User: Which surface of the target does this nanobody cover? The target is the mitochondrial inner membrane protease atp23 from Schizosaccharomyces pombe.

Target sequence: MSEDPQSWSKERKNCERVKRALMSQSPVIIFLKTALDRLNCNIEAKDISCQPCDAQSTGGYIPGKGIVLCENRLYTKKMAENTIAHEMIHMFDDHRFEVDWNNLRHQACSEIRASSMSGECRWTKELRFGNIKTFRKHHQECVKRRATISVQGNPNCKSKEQAEAIVEEVFNSCFNDFRPFEKIY

Starting nanobody: EVQLVESGGGLVQPGGSLRLSCAASGFTFSKYGMSWVRQAPGKGLEWVATIYNKDGDTDYVDSVKGRFTISRDNAKKSLYLQMNSLRAEDTAVYYCAKSNGRSGVFDSRGQGTLVTVSS

Folding the sequences together gives this model.
Amino acid sequence: MSEDPQSWSKERKNCERVKRALMSQSPVIIFLKTALDRLNCNIEAKDISCQPCDAQSTGGYIPGKGIVLCENRLYTKKMAENTIAHEMIHMFDDHRFEVDWNNLRHQACSEIRASSMSGECRWTKELRFGNIKTFRKHHQECVKRRATISVQGNPNCKSKEQAEAIVEEVFNSCFNDFRPFEKIY
Amino acid sequence: EVQLVESGGGLVQPGGSLRLSCAASGFTFSKYGMSWVRQAPGKGLEWVATIYNKDGDTDYVDSVKGRFTISRDNAKKSLYLQMNSLRAEDTAVYYCAKSNGRSGVFDSRGQGTLVTVSS
Repeated sequence: MSEDPQSWSKERKNCERVKRALMSQSPVIIFLKTALDRLNCNIEAKDISCQPCDAQSTGGYIPGKGIVLCENRLYTKKMAENTIAHEMIHMFDDHRFEVDWNNLRHQACSEIRASSMSGECRWTKELRFGNIKTFRKHHQECVKRRATISVQGNPNCKSKEQAEAIVEEVFNSCFNDFRPFEKIY
Repeated sequence: EVQLVESGGGLVQPGGSLRLSCAASGFTFSKYGMSWVRQAPGKGLEWVATIYNKDGDTDYVDSVKGRFTISRDNAKKSLYLQMNSLRAEDTAVYYCAKSNGRSGVFDSRGQGTLVTVSS
């Protein structure tokens, strides 16, 4: 039933088509796949599943199982690209650093890295006269907000205030850790 | 082991009402967001509604807003879906789904309960 492409919803068909295109053609996705391959963590299009999710998610990484793309939340190819990159960075962290996903600091760190390096927090629409502080401030605020939301969802997180404190605690070290990239520009 | 068992499905006329239940076990129910997803005959899965573990906030797909109400009882480890003003297009197998606790991605679902809306 769900495996017959003719029976797929419009959202599923679009998600599968875009996923396959990005896995073969997106430079950032191909780079991340290569980095994962070097960790003996081979991921192909079949290991990234399209499925419905709740209203607040575009995708997720499930340790030991793979990556999910939320077919009902991915409206553009760029969103899908950012999401795949985001989840591949979680997968990289999980295999490189043996992340404990129940540890709020570990989750916060991987979320800071994934949000920062996936492109989802880039603000390039209006840079004002080369004001690097303003651009960097907006980027960091986006990363902190998204990491705080992610940590709040963890069963071990007691409050928004706890999530904020943990994100602030680990921010500088995790935000400045660009692996597997050499530098973010 | 996570187990989710749906019940309360059946045959109902258009405009009617039905209340679905989901009994949960194998995890700390109150710590996870819970959702209903459905699959109409010959179609793919569709997210219907979510109730979050923090503050009890809810979200619904547009097609059911104002007609369906999701709720939970943490003491009974149970999830509910009150479905009013049912339409033929609501005919589907309804599944209870558990979030993975870090995102709105589902890591578990039940076997489903069939709702048929037909005159």

Expert: It covers the target's P52–S57 loop and the neighbouring strands, reaching across to W101, Q107 and the N154–C157 loop. Numbering is sequential along each chain, with no antibody scheme. However plausible they seem, all structures and binding effects here are computed, not measured.

User: What does R102→T do in the binder's CDR3?

Expert: The arginine hydrogen-bonds to the backbone of target Y61 and rests against W101 and Q107. The variant ranks about level with the start, which remains the incumbent. Threonine only grazes those residues, while binder W47, Y52 and K54 gain contacts that may offset the loss.

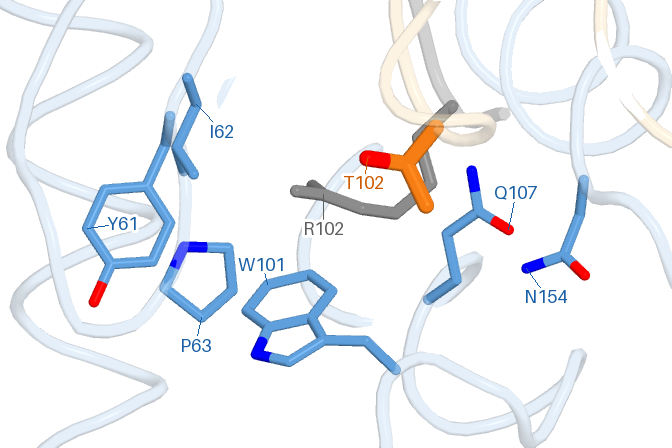
R102→T near target Y61, W101 and Q107, with the old side chain gray, the new one orange and target residues blue. The close-ups each come from a single predicted structure, whose polar contacts are dashed; the discussion ignores those that don't recur across predictions.

User: What about F106→I, further along CDR3?

Expert: The phenylalanine lies against target C53 and D54. With isoleucine the design is predicted to bind slightly better, and it becomes the incumbent. I106 gives up those contacts, and its backbone hydrogen-bonds to target Q51. A smaller side chain may let the main chain settle against that strand, though the binder also loses contacts with target A55.

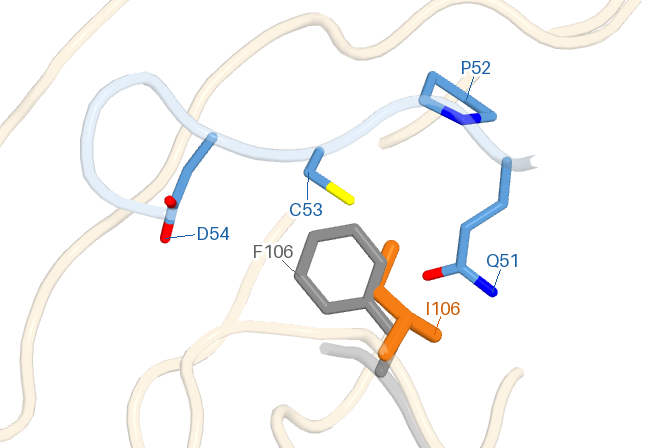
F106→I beside target Q51, P52, C53 and D54.

User: How does K54→L in CDR2 fare?

Expert: Binder K54 reaches the backbone of target C157 in the starting design, but has no stable partner in the incumbent. This variant is a far poorer predicted binder and is dropped. The model cannot place it on the target with confidence, so its contacts offer no explanation. Possibly the site needs a long, positively charged hydrogen-bond donor, which leucine is not.

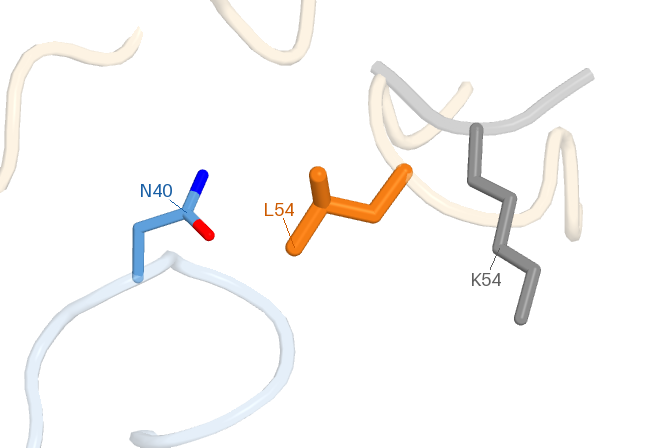
K54→L near target N40, with the old binder laid onto the new pose.

User: And N100→S in CDR3?

Expert: In the incumbent, the asparagine hydrogen-bonds to the backbone of target Y61. Predicted binding is essentially unchanged, so N100 stays. Serine finds no lasting partner, while binder K31 and Q39 pick up hydrogen bonds elsewhere. The bond to Y61 appears either minor or replaceable.

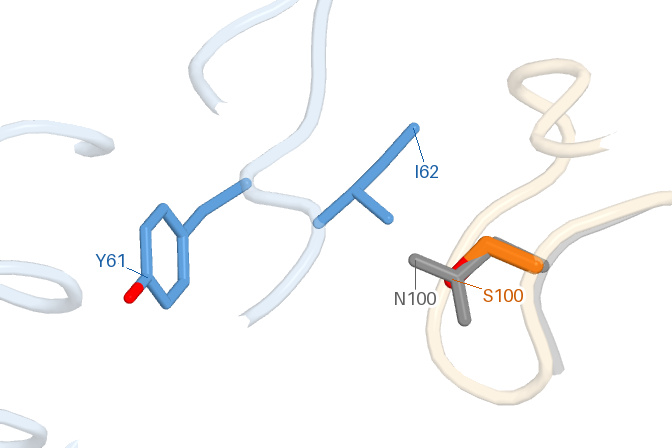
N100→S beside target Y61 and I62.

User: What happens with T50→R in CDR2?

Expert: The threonine sits against target D54. The mutation is expected to hurt and is not kept. Arginine does form a salt bridge with D54, but binder Y52 loses its packing against that aspartate, and binder I106 loses its bond to target Q51. The charge suits the site, so the likelier problem is bulk that unsettles neighbouring contacts.

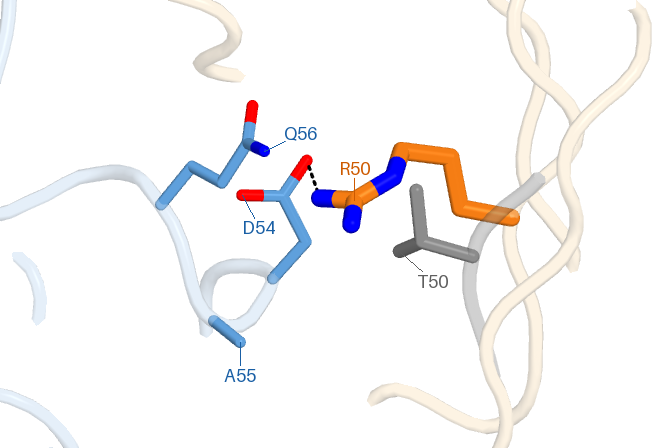
T50→R beside target D54, A55 and Q56.

User: What does Y52→S do in the same loop?

Expert: The tyrosine hydrogen-bonds to target D54 and leans on both D54 and Q56. The variant ranks slightly lower, leaving the incumbent in place. Serine seems too short to hold on to that loop. New contacts elsewhere, including a salt bridge from binder R109 to target E3, may soften the loss of the ring.

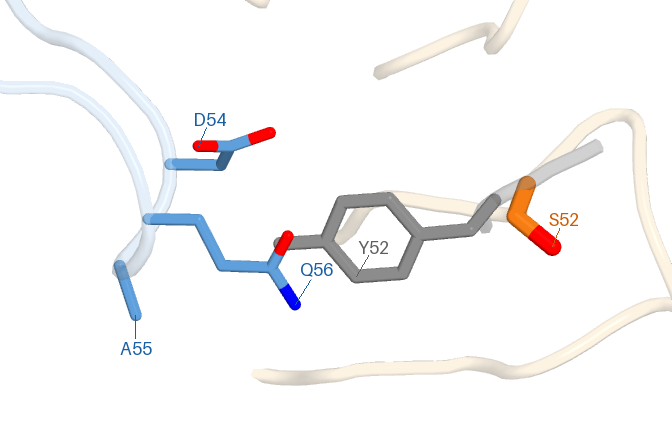
Y52→S near target D54, A55 and Q56.

User: How does R102→T behave with I106 in place?

Expert: Here the arginine contacts target W101 and Q107. The ranking hardly moves, and the incumbent keeps R102. Threonine still meets Q107 but no longer holds W101, while binder G44, K54 and S103 gain hydrogen bonds. This looks like an even exchange of contacts.

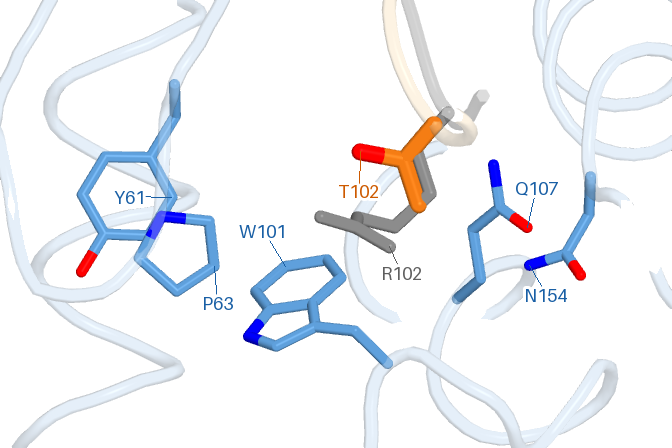
R102→T among target Y61, P63, W101 and Q107.

User: What about the charge reversal D59→R in CDR2?

Expert: The aspartate only brushes target A55. By the model, the arginine variant is less likely to bind, so it is set aside. R59 merely skims target Q56 and forms no salt bridge. The contacts do not explain the decline, although a large cation without a partner may be unwelcome here.

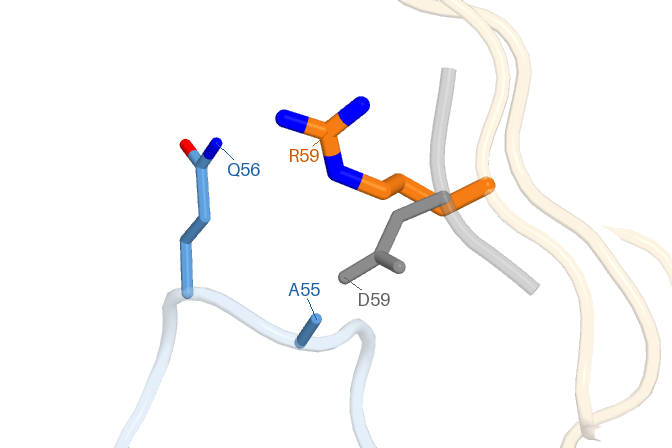
D59→R beside target A55 and Q56.

User: And an aromatic ring in CDR3, with R102→Y?

Expert: The incumbent's arginine lies along target W101 and Q107. Tyrosine is predicted to bind about equally well and is not adopted. Its ring keeps W101 and trades Q107 for target P63. The position seems to accept quite different shapes and to need no positive charge.

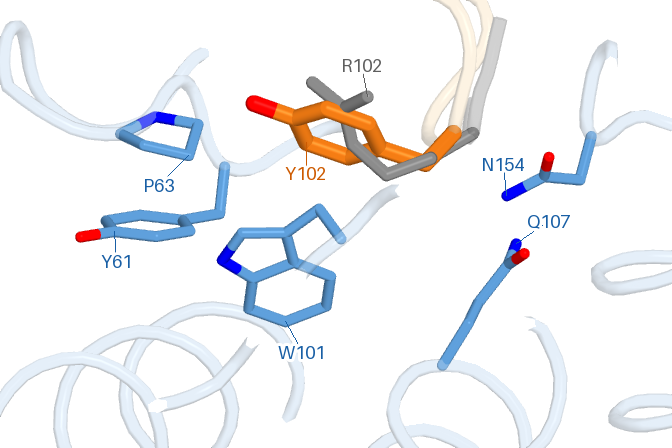
R102→Y among target Y61, P63, W101 and Q107.

User: What does I106→L do in CDR3?

Expert: The isoleucine bonds through its backbone to target Q51. Leucine makes a poorer predicted binder, so I106 stays. The backbone bond survives, but binder W47, Y52 and V105 lose packing against target C53, D54 and G60, respectively. These side chains are isomers, which suggests that branching close to the backbone helps seat the surrounding interface.

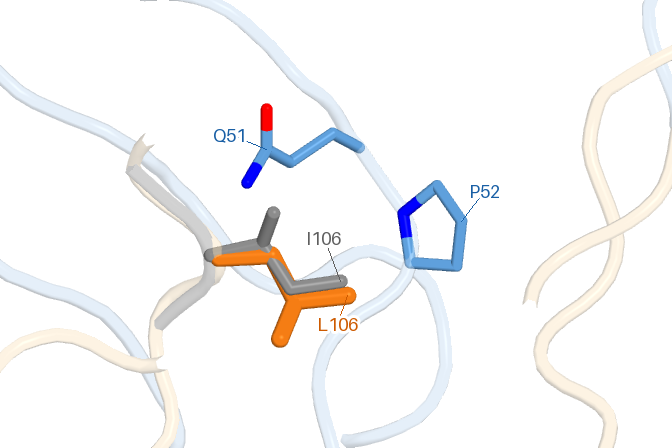
I106→L beside target Q51 and P52.

User: How does S99→K, near the beginning of CDR3, fare?

Expert: The serine has no consistent contact with the target. This variant is predicted to bind far better and becomes the incumbent, carrying I106 with it. Lysine forms a salt bridge with target D54, and binder T50 now hydrogen-bonds to the same aspartate. The backbones of binder G44 and S103 also gain bonds to target S7 and S57. Lysine probably supplies the countercharge from a position with room for it, whereas arginine at binder position 50 does so at its neighbours' expense.

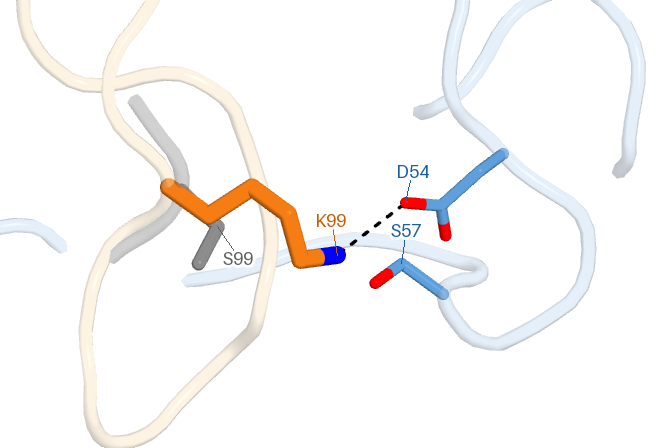
S99→K beside target D54 and S57.

User: What does R102→T do alongside K99?

Expert: In this incumbent, the arginine hydrogen-bonds to target H90 and the Y61 backbone, and touches W101 and Q107. The threonine variant ranks slightly higher and takes over as incumbent. It retains W101 and Q107 but loses the hydrogen bonds, so the contacts do not account for the gain. A short side chain may cost less to immobilize, but the same mutation is neutral in the earlier backgrounds, so any benefit seems small and dependent on context.

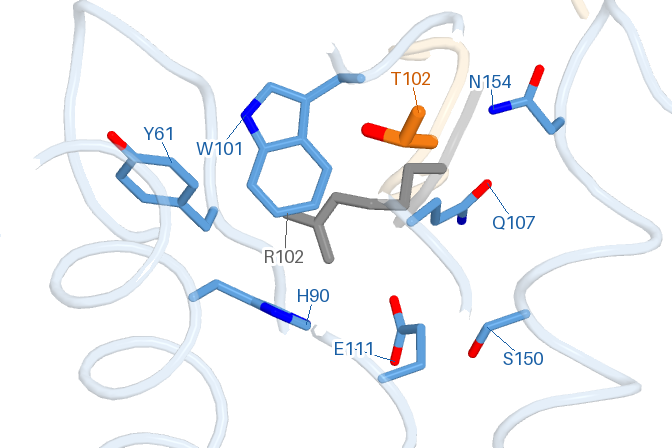
R102→T among target Y61, H90, W101 and Q107.

User: What about G104→T in CDR3?

Expert: The glycine makes only glancing contact with target S57. Threonine is predicted to bind far worse, and G104 is retained. The new residue hydrogen-bonds to S57, and binder N100 and S103 gain contacts with target I62 and Y61. However, binder W47, K54 and T102 lose their hold on target P52, Q152 and Q107, respectively. Glycine may permit a turn or close approach that a branched residue distorts.

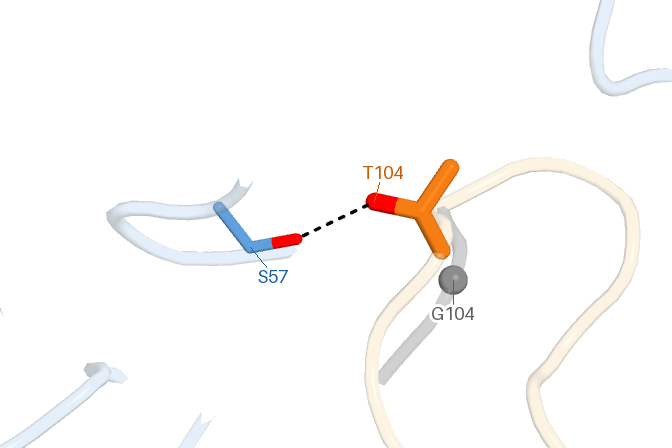
G104→T beside target S57.

User: And T102→S in that loop?

Expert: The threonine nestles against target W101 and Q107. Serine makes no appreciable difference to predicted binding, so T102 stays. It still touches W101, and its backbone hydrogen-bonds to Q107. Threonine's extra methyl group apparently matters little, in keeping with this position's tolerance.

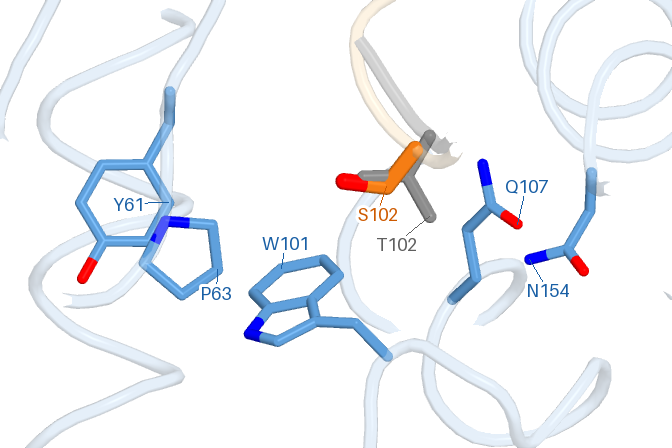
T102→S among target Y61, W101 and Q107.

User: What happens with K54→R in CDR2?

Expert: The lysine now hydrogen-bonds to the backbone of target Q152, N154 and C157. Arginine ranks about the same, and the incumbent stands. It keeps the C157 bond and lies against target K158. Both side chains can offer charged donors to backbone carbonyls, which may be why arginine is tolerated where leucine, in an earlier background, is not.

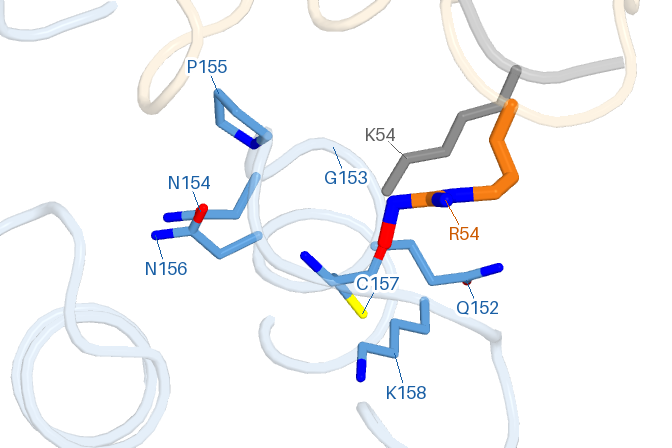
K54→R beside target Q152, N154, C157 and K158.

User: How does I106→T in CDR3 fare?

Expert: Isoleucine's contact is still its backbone bond to target Q51. The mutation is expected to hurt and is not carried forward. Threonine preserves that bond, while binder K54 loses its link to target C157. Threonine branches like isoleucine but is smaller and polar. Taken with the leucine variant, this suggests that both shape and hydrophobicity matter, though the direct contacts do not show why.

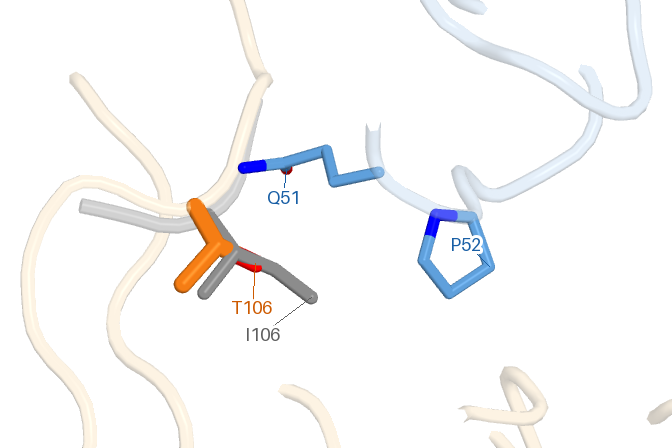
I106→T beside target Q51 and P52.

User: Which design ranks highest overall?

Expert: The variant combining F106→I, S99→K and R102→T does. It is predicted to bind far better than the start, with a confidently modelled interface. S99→K is the large step, and the other two are slight.

Its sequence: EVQLVESGGGLVQPGGSLRLSCAASGFTFSKYGMSWVRQAPGKGLEWVATIYNKDGDTDYVDSVKGRFTISRDNAKKSLYLQMNSLRAEDTAVYYCAKKNGTSGVIDSRGQGTLVTVSS

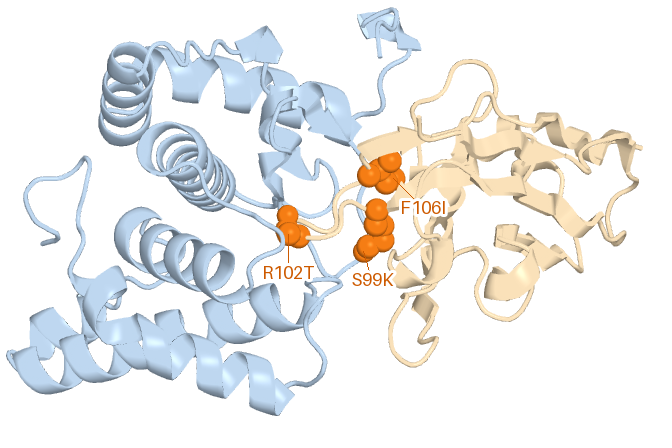
The final complex, with the target pale blue, the binder pale orange and the side chains of binder K99, T102 and I106 as orange spheres.

User: What does this target want from a binder?

Expert: The predictions favor surrounding target D54 with a lysine at binder position 99, a compact threonine at 50 and, more modestly, a tyrosine at 52. They also favor lysine or arginine at binder position 54, facing the backbone of target Q152–C157.

In CDR3, they favor glycine at 104 and isoleucine at 106. Position 102 is permissive, with a slight preference for a small residue once K99 is present. Binder L45 and W47 cover target P52–D54, V105 meets the strands around target I62 and V68, and K31 and Y32 touch target P155, though no variant tests these residues.

The predictions disfavor arginine at binder positions 50 and 59, leucine at 54, threonine at 104, and leucine or threonine at 106. A new salt bridge or hydrogen bond is most likely to help when the surrounding contacts survive it.